Side-chain substitutions in a nanobody against an Akkermansia PTS EIIA protein

This site on the PTS EIIA type-2 domain-containing protein from Akkermansia posed a problem of mixed chemistry. Leucine, valine and methionine shared the surface with arginines and other polar residues, so a binder had to cover nonpolar groups without stranding charges away from water. All structures and binding changes described here were computed rather than measured.

Target sequence: MENQKPSEDPVADNLQIHVRTFQPSTTQAQALETLTDSMAEVLDDRQLRHIKNAVLLREETQTTYLDHGLAVPHGRTSALDSMQVTVGISPEGVLWPDDSRNAHLIVMLGVPAAMVTGYLTTMQKLLRWHKNAPLGPNGEWTGDEASLLASLQQALQ

Starting nanobody sequence: QLQLVESGGGLVQAGGSLRLSCTASGFMSSAGWFRQGPGKEREFVASISSSGTSTYYADSVKGRFTISRDNAKNTLYLQMNSLKSEDTAVYYCATGPGDDTLSYIPVFYDYWGKGTRVTVSS

Predicted complex (target, then binder):
């Protein structure tokens, strides 16, 4: 049996994902703030400030609404050492104002500025997962938080 | 933050040509041009790999538009020939870490210019 070199892409091996369910009437601004604030368990105040700014600037440059109820807000910054993933479920939907459409799944990525391959791979896996996910007619997640977490962990590994 | 500035837009008669440029404040990885016509959503026009060896075009512009880049100058170009009234739009350059399978999707371009207007008169 051939010896295998250990993986050098830590994002792909042990990505931790935090899932939140939003209350009705949550706005886009509130959703983005809640998802970045959830990174405080890992990030210090300086890192949080940088990722919050990066996500807001990225969204203002070009919407991150994709399709069928999925939005992927993200920011790239040299302040981060590892990729951060936080996910929001919105049964009612969060209005993405520039698109005039509701996001029912909001997957936020905080990305180290130097990370290219890990970021691209994660996004490709997310898009493939979403295409095959058990979603309602507007892109609503049909399970609970635990089932979403398990499904995404499997897909993004 | 990487900054992108487009130039070269203007008014041109149908059948004419324009060359757009996009100068970046640093190196661009994969890069592309998008456009947004009146009352339309932003649409893909063309993209080029970081090395310049692979190019991709929307069907509506194939054979008429040529994307190129000069990495020594951090500059992206779009040569537009045989212009039609349907080409009237604000043209945006963008860069991001995308690859062949993601070149059409605006979400994967993380840095964008403010756009340059092209108007094609009949």
């Amino acid at each position: 049996m051939e010896n295998q070199k250990p993986s050098e892409d830590p994002v792909a091996d042990n990505l931790q994902i935090h899932v939140r369910t939003f209350q009705p009437s949550t706005t886009q601004a509130q959703a983005l703030e809640t998802l970045t604030d959830s990174m405080a368990e890992v990030l210090d105040d300086r890192q949080l400030r940088h990722i919050k700014n990066a996500v807001l600037l990225r969204e203002e440059t070009q919407t991150t609404y994709l399709d069928h109820g999925l939005a992927v807000p993200h920011g790239r910054t040299s302040a981060l050492d590892s990729m951060q993933v936080t996910v929001g479920i919105s049964p009612e939907g969060v209005l993405w104002p520039d698109d005039s459409r509701n996001a029912h799944l909001i997957v936020m990525l905080g990305v180290p500025a130097a990370m290219v391959t890990g970021y691209l791979t994660t996004m490709q896996k997310l898009l493939r997962w979403h295409k095959n996910a058990p979603l309602g007619p507007n892109g609503e997640w049909t399970g609970d938080e635990a089932s979403l977490l398990a499904s995404l962990q499997q897909a993004l590994q | 933050q990487l900054q992108l500035v487009e130039s070269g837009g203007g008014l041109v008669q149908a059948g004419g040509s324009l060359r757009l440029s996009c100068t970046a404040s640093g190196f661009m990885s994969s890069a592309g041009w998008f456009r947004q016509g009146p009352g339309k959503e932003r649409e893909f026009v063309a993209s080029i790999s970081s090395s310049g060896t692979s190019t991709y075009y929307a069907d509506s512009v194939k054979g008429r538009f040529t994307i190129s880049r000069d990495n020594a100058k951090n500059t992206l170009y779009l040569q537009m020939n045989s212009l039609k009234s349907e080409d009237t739009a604000v043209y945006y350059c963008a860069t991001g870490p995308g690859d062949d399978t993601l070149s059409y999707i605006p979400v994967f371009y993380d840095y964008w210019g403010k756009g340059t207007r092209v108007t094609v008169s009949s």

Numbering is sequential along each chain and follows no antibody scheme. Each step made one substitution in the template, the best design up to that point. The first template was the starting nanobody, which could not be placed reliably on the target.

Following P97I, in the nanobody's CDR3 loop, the complex showed essentially unchanged predicted binding. Ile97 lay against target Arg76, Val116, Tyr119 and Leu120, but these contacts brought no clear advantage over the poorly defined starting complex. Proline was kept.

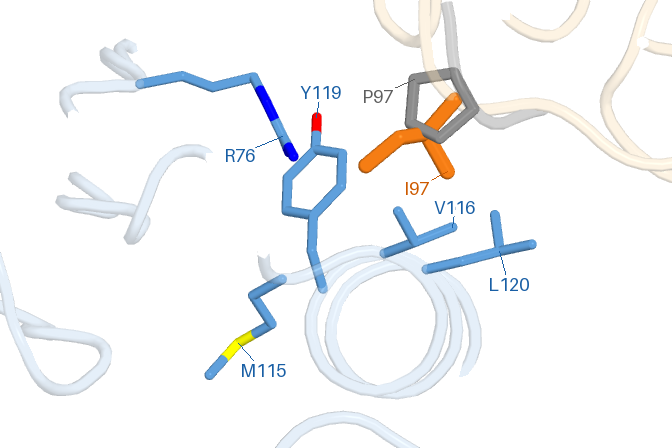
P97I near target Arg76, Val116, Tyr119 and Leu120, with the old side chain gray, the new one orange and target residues blue. Each close-up shows one of several predicted models, with close polar atoms joined by dashes; the description keeps to bonds found in a majority of the models.

Applied to the template, D100T was predicted to favor binding greatly. The nanobody now had a defined pose, although Thr100 made no consistent contact with the target. Removing a charge may have changed the loop's preferred shape, but direct contacts did not explain the gain. This variant became the template.

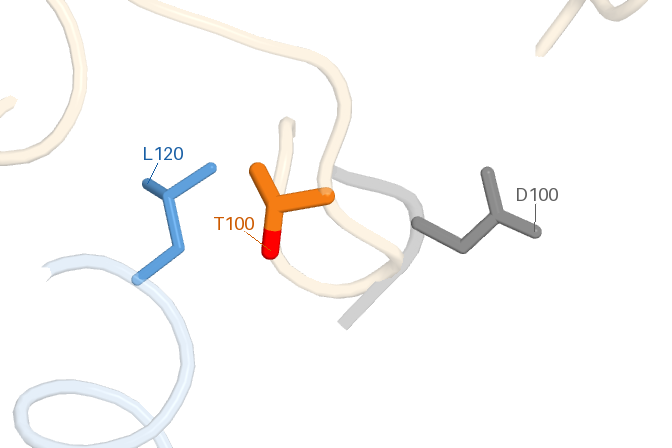
D100T near target Leu120, with the old binder laid onto the new pose.

For modelled binding to the target, D110F was very harmful. Asp110, late in CDR3, had rested against the target's helical Arg58, forming a salt bridge with it and a hydrogen bond to target His74. A phenyl ring can supply neither polar interaction, and the variant, left without a reliable pose, was dropped.

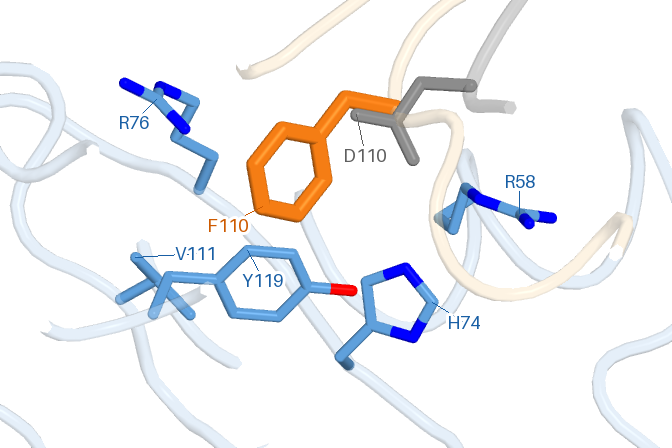
D110F with target Arg58, His74, Arg76 and Tyr119.

In silico, G96A left the expected affinity about where it had been. Neither glycine nor alanine engaged the target steadily from this early CDR3 position, which suggested that the added methyl group was tolerated but had little to offer. Gly96 stayed.

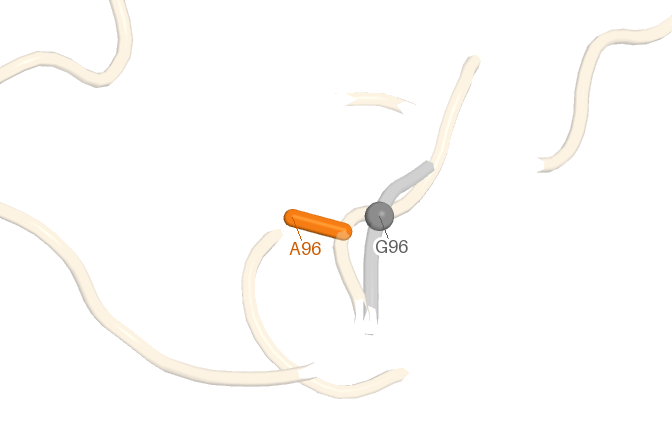
G96A, with no target residue close enough to be drawn.

The P97D variant, modelled with the target, was seemingly a much weaker binder. Pro97 had sat against target Arg76, Val116 and Tyr119. Aspartate formed a salt bridge with Arg76 but lost the valine and tyrosine, and the ion pair apparently could not repay the lost nonpolar packing. The template was unchanged.

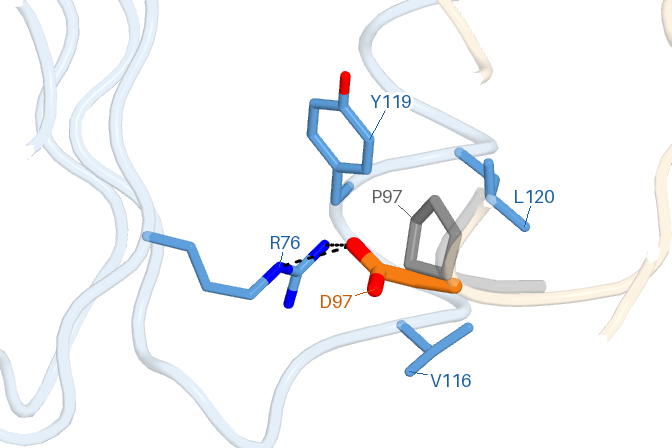
P97D with target Arg76, Val116, Tyr119 and Leu120.

D110N made predicted binding weaker. Asparagine is close to aspartate in size but uncharged, and it only grazed target Arg58 and Arg76, with no salt bridge to Arg58 or hydrogen bond to His74. This pointed to the carboxylate itself as the useful feature of Asp110, which was retained.

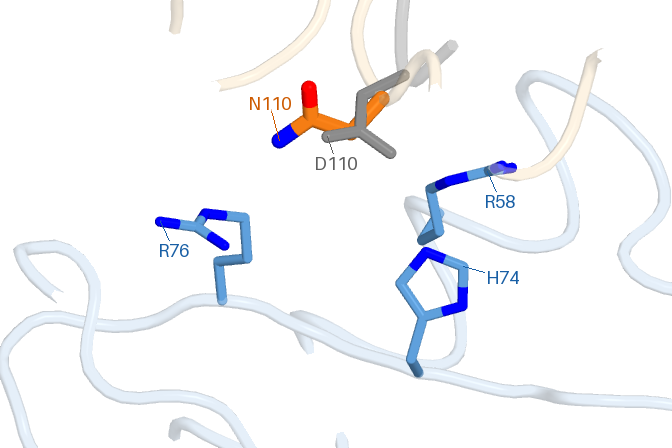
D110N with target Arg58, His74 and Arg76.

Following F108W, the modelled complex showed severely impaired binding. The binder's Phe108 had covered Leu120, Met123 and Leu127 along a target helix. Tryptophan met Tyr119 and Leu120 instead, suggesting that the larger ring fitted this nonpolar stretch poorly. Phenylalanine remained.

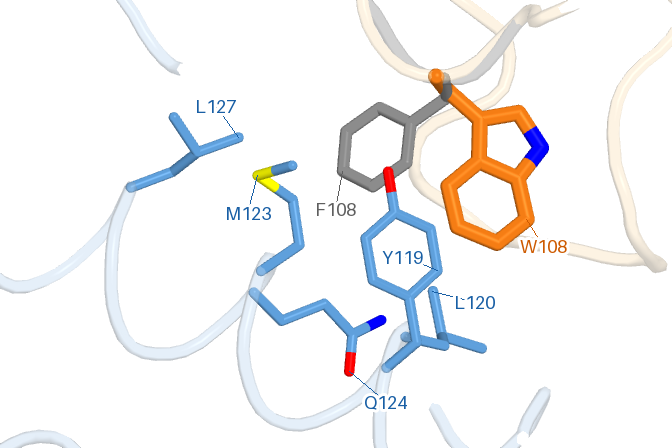
F108W with target Tyr119, Leu120, Met123 and Leu127.

Applied to the template, L102E favored binding in the prediction. Leu102, midway along CDR3, had leaned on target Gln124, and glutamate kept that contact while adding a hydrogen bond. Elsewhere, binder Pro106 reached target Gln62 and binder Phe108 reached Gln124. A polar partner plausibly suited the glutamine's amide better, though the wider adjustment may also have helped. The substitution was carried forward.

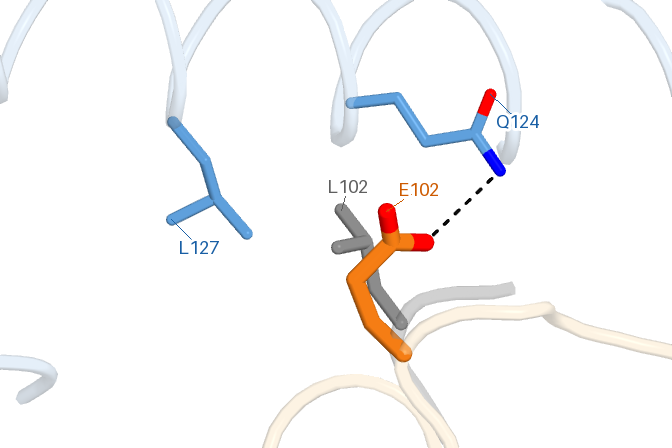
L102E with target Gln124 and Leu127.

For computed binding, V107H was strongly detrimental. The binder's Val107 had nestled against target Thr64, Leu66 and Met123, with a backbone hydrogen bond to Arg58. Histidine stayed against Thr64 and Leu66 and made hydrogen bonds to the Thr64 backbone and, through its own backbone, to target Tyr119, but it lost Met123 and Arg58. Binder Asp110 gained a salt bridge with target Arg76 while losing its packing against Arg58, and binder Pro106 left target Gln62. The new polar bonds apparently did not compensate for the disturbed fit, and the variant was set aside.

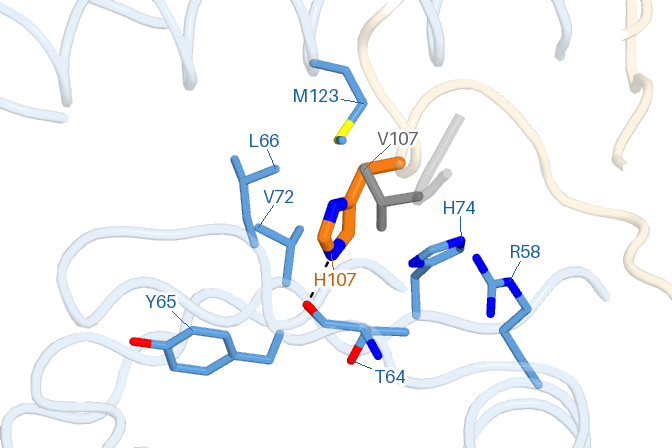
V107H with target Arg58, Thr64, Leu66, His74 and Met123.

In silico, P97G lowered the expected affinity sharply. Pro97 lay against target Arg76 and Tyr119 in this template, whereas glycine merely brushed Leu120. Removing the ring probably cost both packing surface and backbone restraint, and the substitution was not kept.

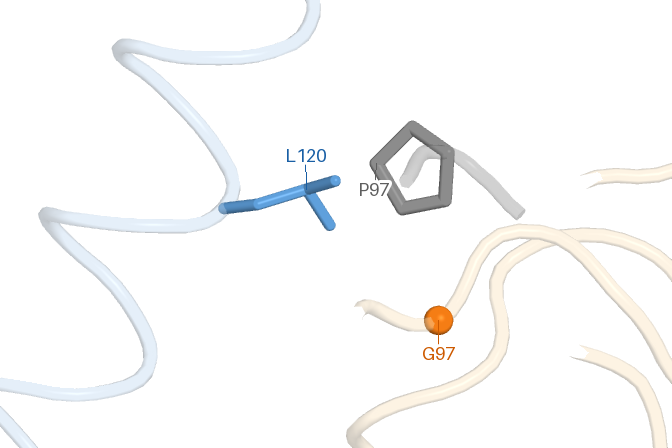
P97G near target Leu120, with the old binder superimposed on the new pose.

The V107I variant, modelled in complex, appeared to be a stronger binder. Isoleucine preserved valine's contacts with target Thr64, Leu66 and Met123 and extended to His74, though the backbone hydrogen bond to Arg58 disappeared. Binder Ile105 gained contact with target Leu127, and binder Asp110 a hydrogen bond to target Tyr119, while binder Pro106 and Phe108 parted from target Gln62 and Leu120, respectively. The extra carbon likely filled the space better without introducing a polar group. This variant became the template.

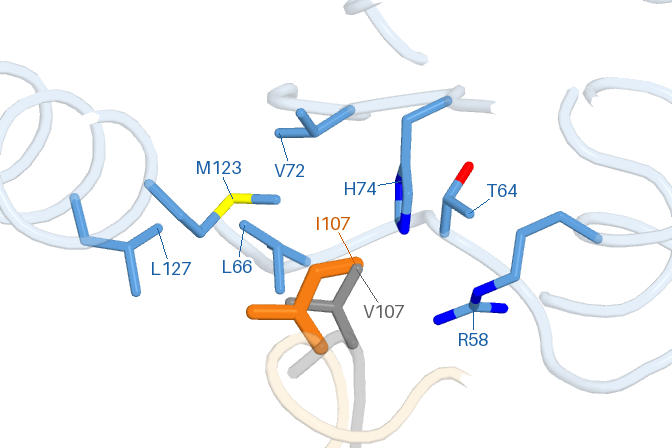
V107I with target Thr64, Leu66, His74 and Met123.

F108R made predicted binding far weaker. Phe108 had been lying across target Met123, Gln124 and Leu127, and with arginine the nanobody could no longer be placed with confidence. A flexible, charged side chain was presumably a poor match for that largely nonpolar helix face. The template stood.

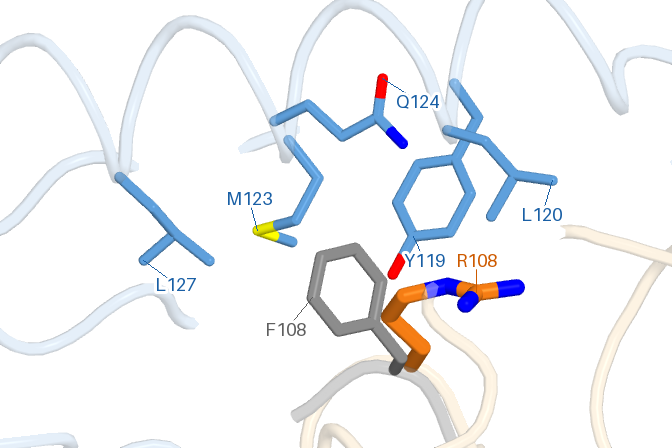
F108R with target Leu120, Met123, Gln124 and Leu127.

Following I107S, the complex showed greatly impaired binding in the model. Ile107 had spanned target Thr64, Leu66, His74 and Met123, whereas the serine variant had no dependable pose. Serine was probably too small and too polar for this space, and isoleucine was retained.

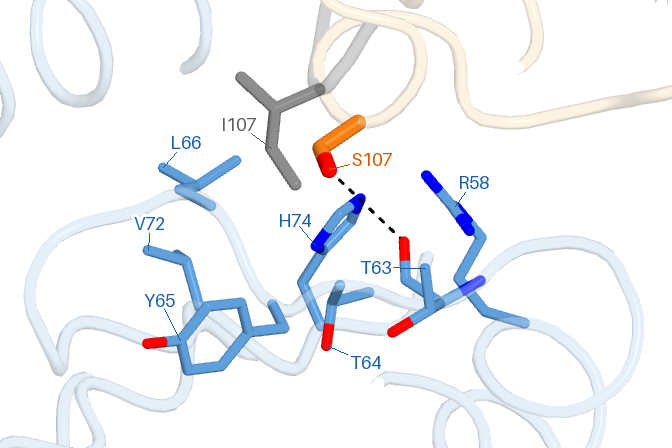
I107S with target Thr64, Leu66, Val72 and His74.

Applied to the template that now carried Glu102 and Ile107, F108W was predicted to disfavor binding. This time tryptophan kept phenylalanine's contacts with target Met123, Gln124 and Leu127 and added Leu120. However, binder Pro97 lost target Val116, binder Ile105 lost target Leu127, and binder Asp110 lost its hydrogen bond to target Tyr119. The bulkier ring seemed to fit at the expense of the rest of the loop, and it was again rejected.

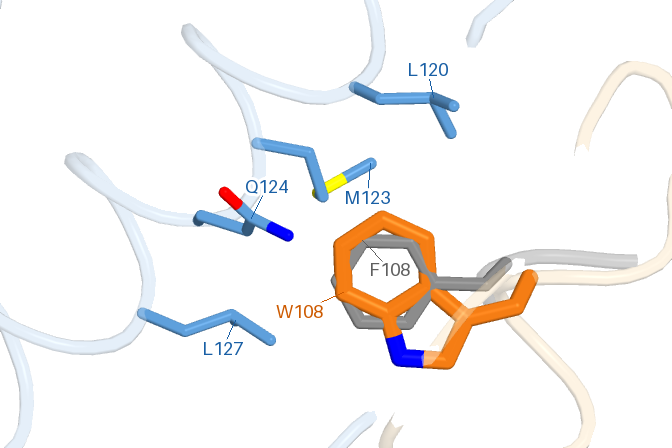
F108W with target Leu120, Met123, Gln124 and Leu127.

For predicted binding, P97L was very damaging. Leucine kept proline's contacts with target Arg76 and Tyr119 but lost Val116, while binder Phe108 regained target Leu120. So modest a rearrangement did not explain so large a loss, which may have reflected proline's role in shaping the loop. Pro97 stayed.

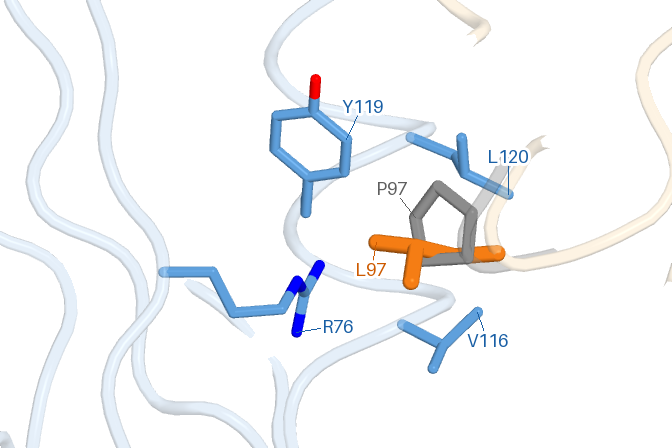
P97L with target Arg76, Val116, Tyr119 and Leu120.

In silico, E102H did not appreciably alter the expected affinity. Glu102 only skimmed target Gln124 in this template, and histidine settled more fully against it. The similar result suggested that a negative charge was not essential here and that another polar residue could serve. Glutamate was kept.

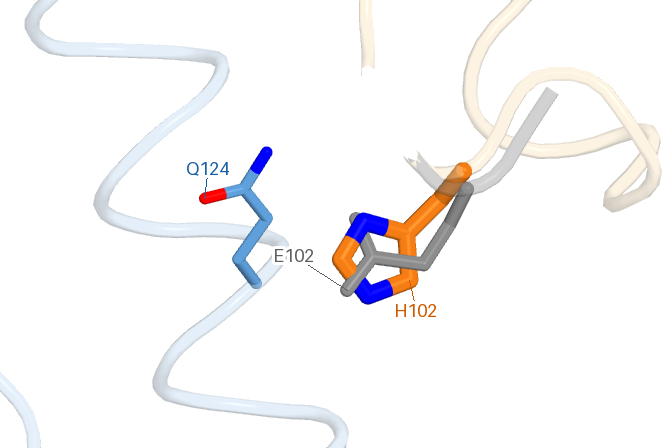
E102H with target Gln124.

The best design of the series combined D100T, L102E and V107I. It ranked far above the start in predicted binding, and its interface was modelled with confidence.

Final nanobody sequence: QLQLVESGGGLVQAGGSLRLSCTASGFMSSAGWFRQGPGKEREFVASISSSGTSTYYADSVKGRFTISRDNAKNTLYLQMNSLKSEDTAVYYCATGPGDTTESYIPIFYDYWGKGTRVTVSS

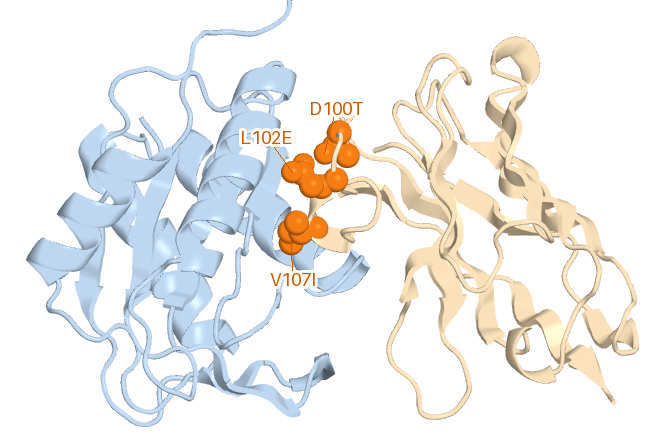
The whole final complex, with the target pale blue, the binder pale orange and the side chains that differ from the start as orange spheres.

The predictions favored an interface carried by binder positions 97, 107, 108 and 110. Position 107 did best with isoleucine, a branched aliphatic side chain reaching target Thr64, Leu66, His74 and Met123. Position 108 preferred phenylalanine along the target helix bearing Met123, Gln124 and Leu127. Position 110 preferred aspartate, paired with target Arg58 and hydrogen-bonded to His74 and Tyr119. Position 97 preferred proline against target Arg76, Val116 and Tyr119, and isoleucine matched it only in a comparison with the poorly placed start.

Around that core, the models favored threonine over aspartate at binder position 100, despite its lack of steady contact, and a polar residue at 102, facing target Gln124. Other contacts were never tested by substitution: binder Glu41 formed a salt bridge with target Arg101, binder Arg42 hydrogen-bonded to target Gln62, binder Ile105 touched target Leu127, the binder's Tyr109 backbone hydrogen-bonded to target Arg58, and binder Trp112 covered target Thr61 and Gln62.

The predictions argued against histidine or serine at binder position 107, tryptophan or arginine at 108, removing the carboxylate at 110, and aspartate, glycine or leucine at 97. They also cautioned against accepting a new salt bridge or hydrogen bond at the price of existing packing.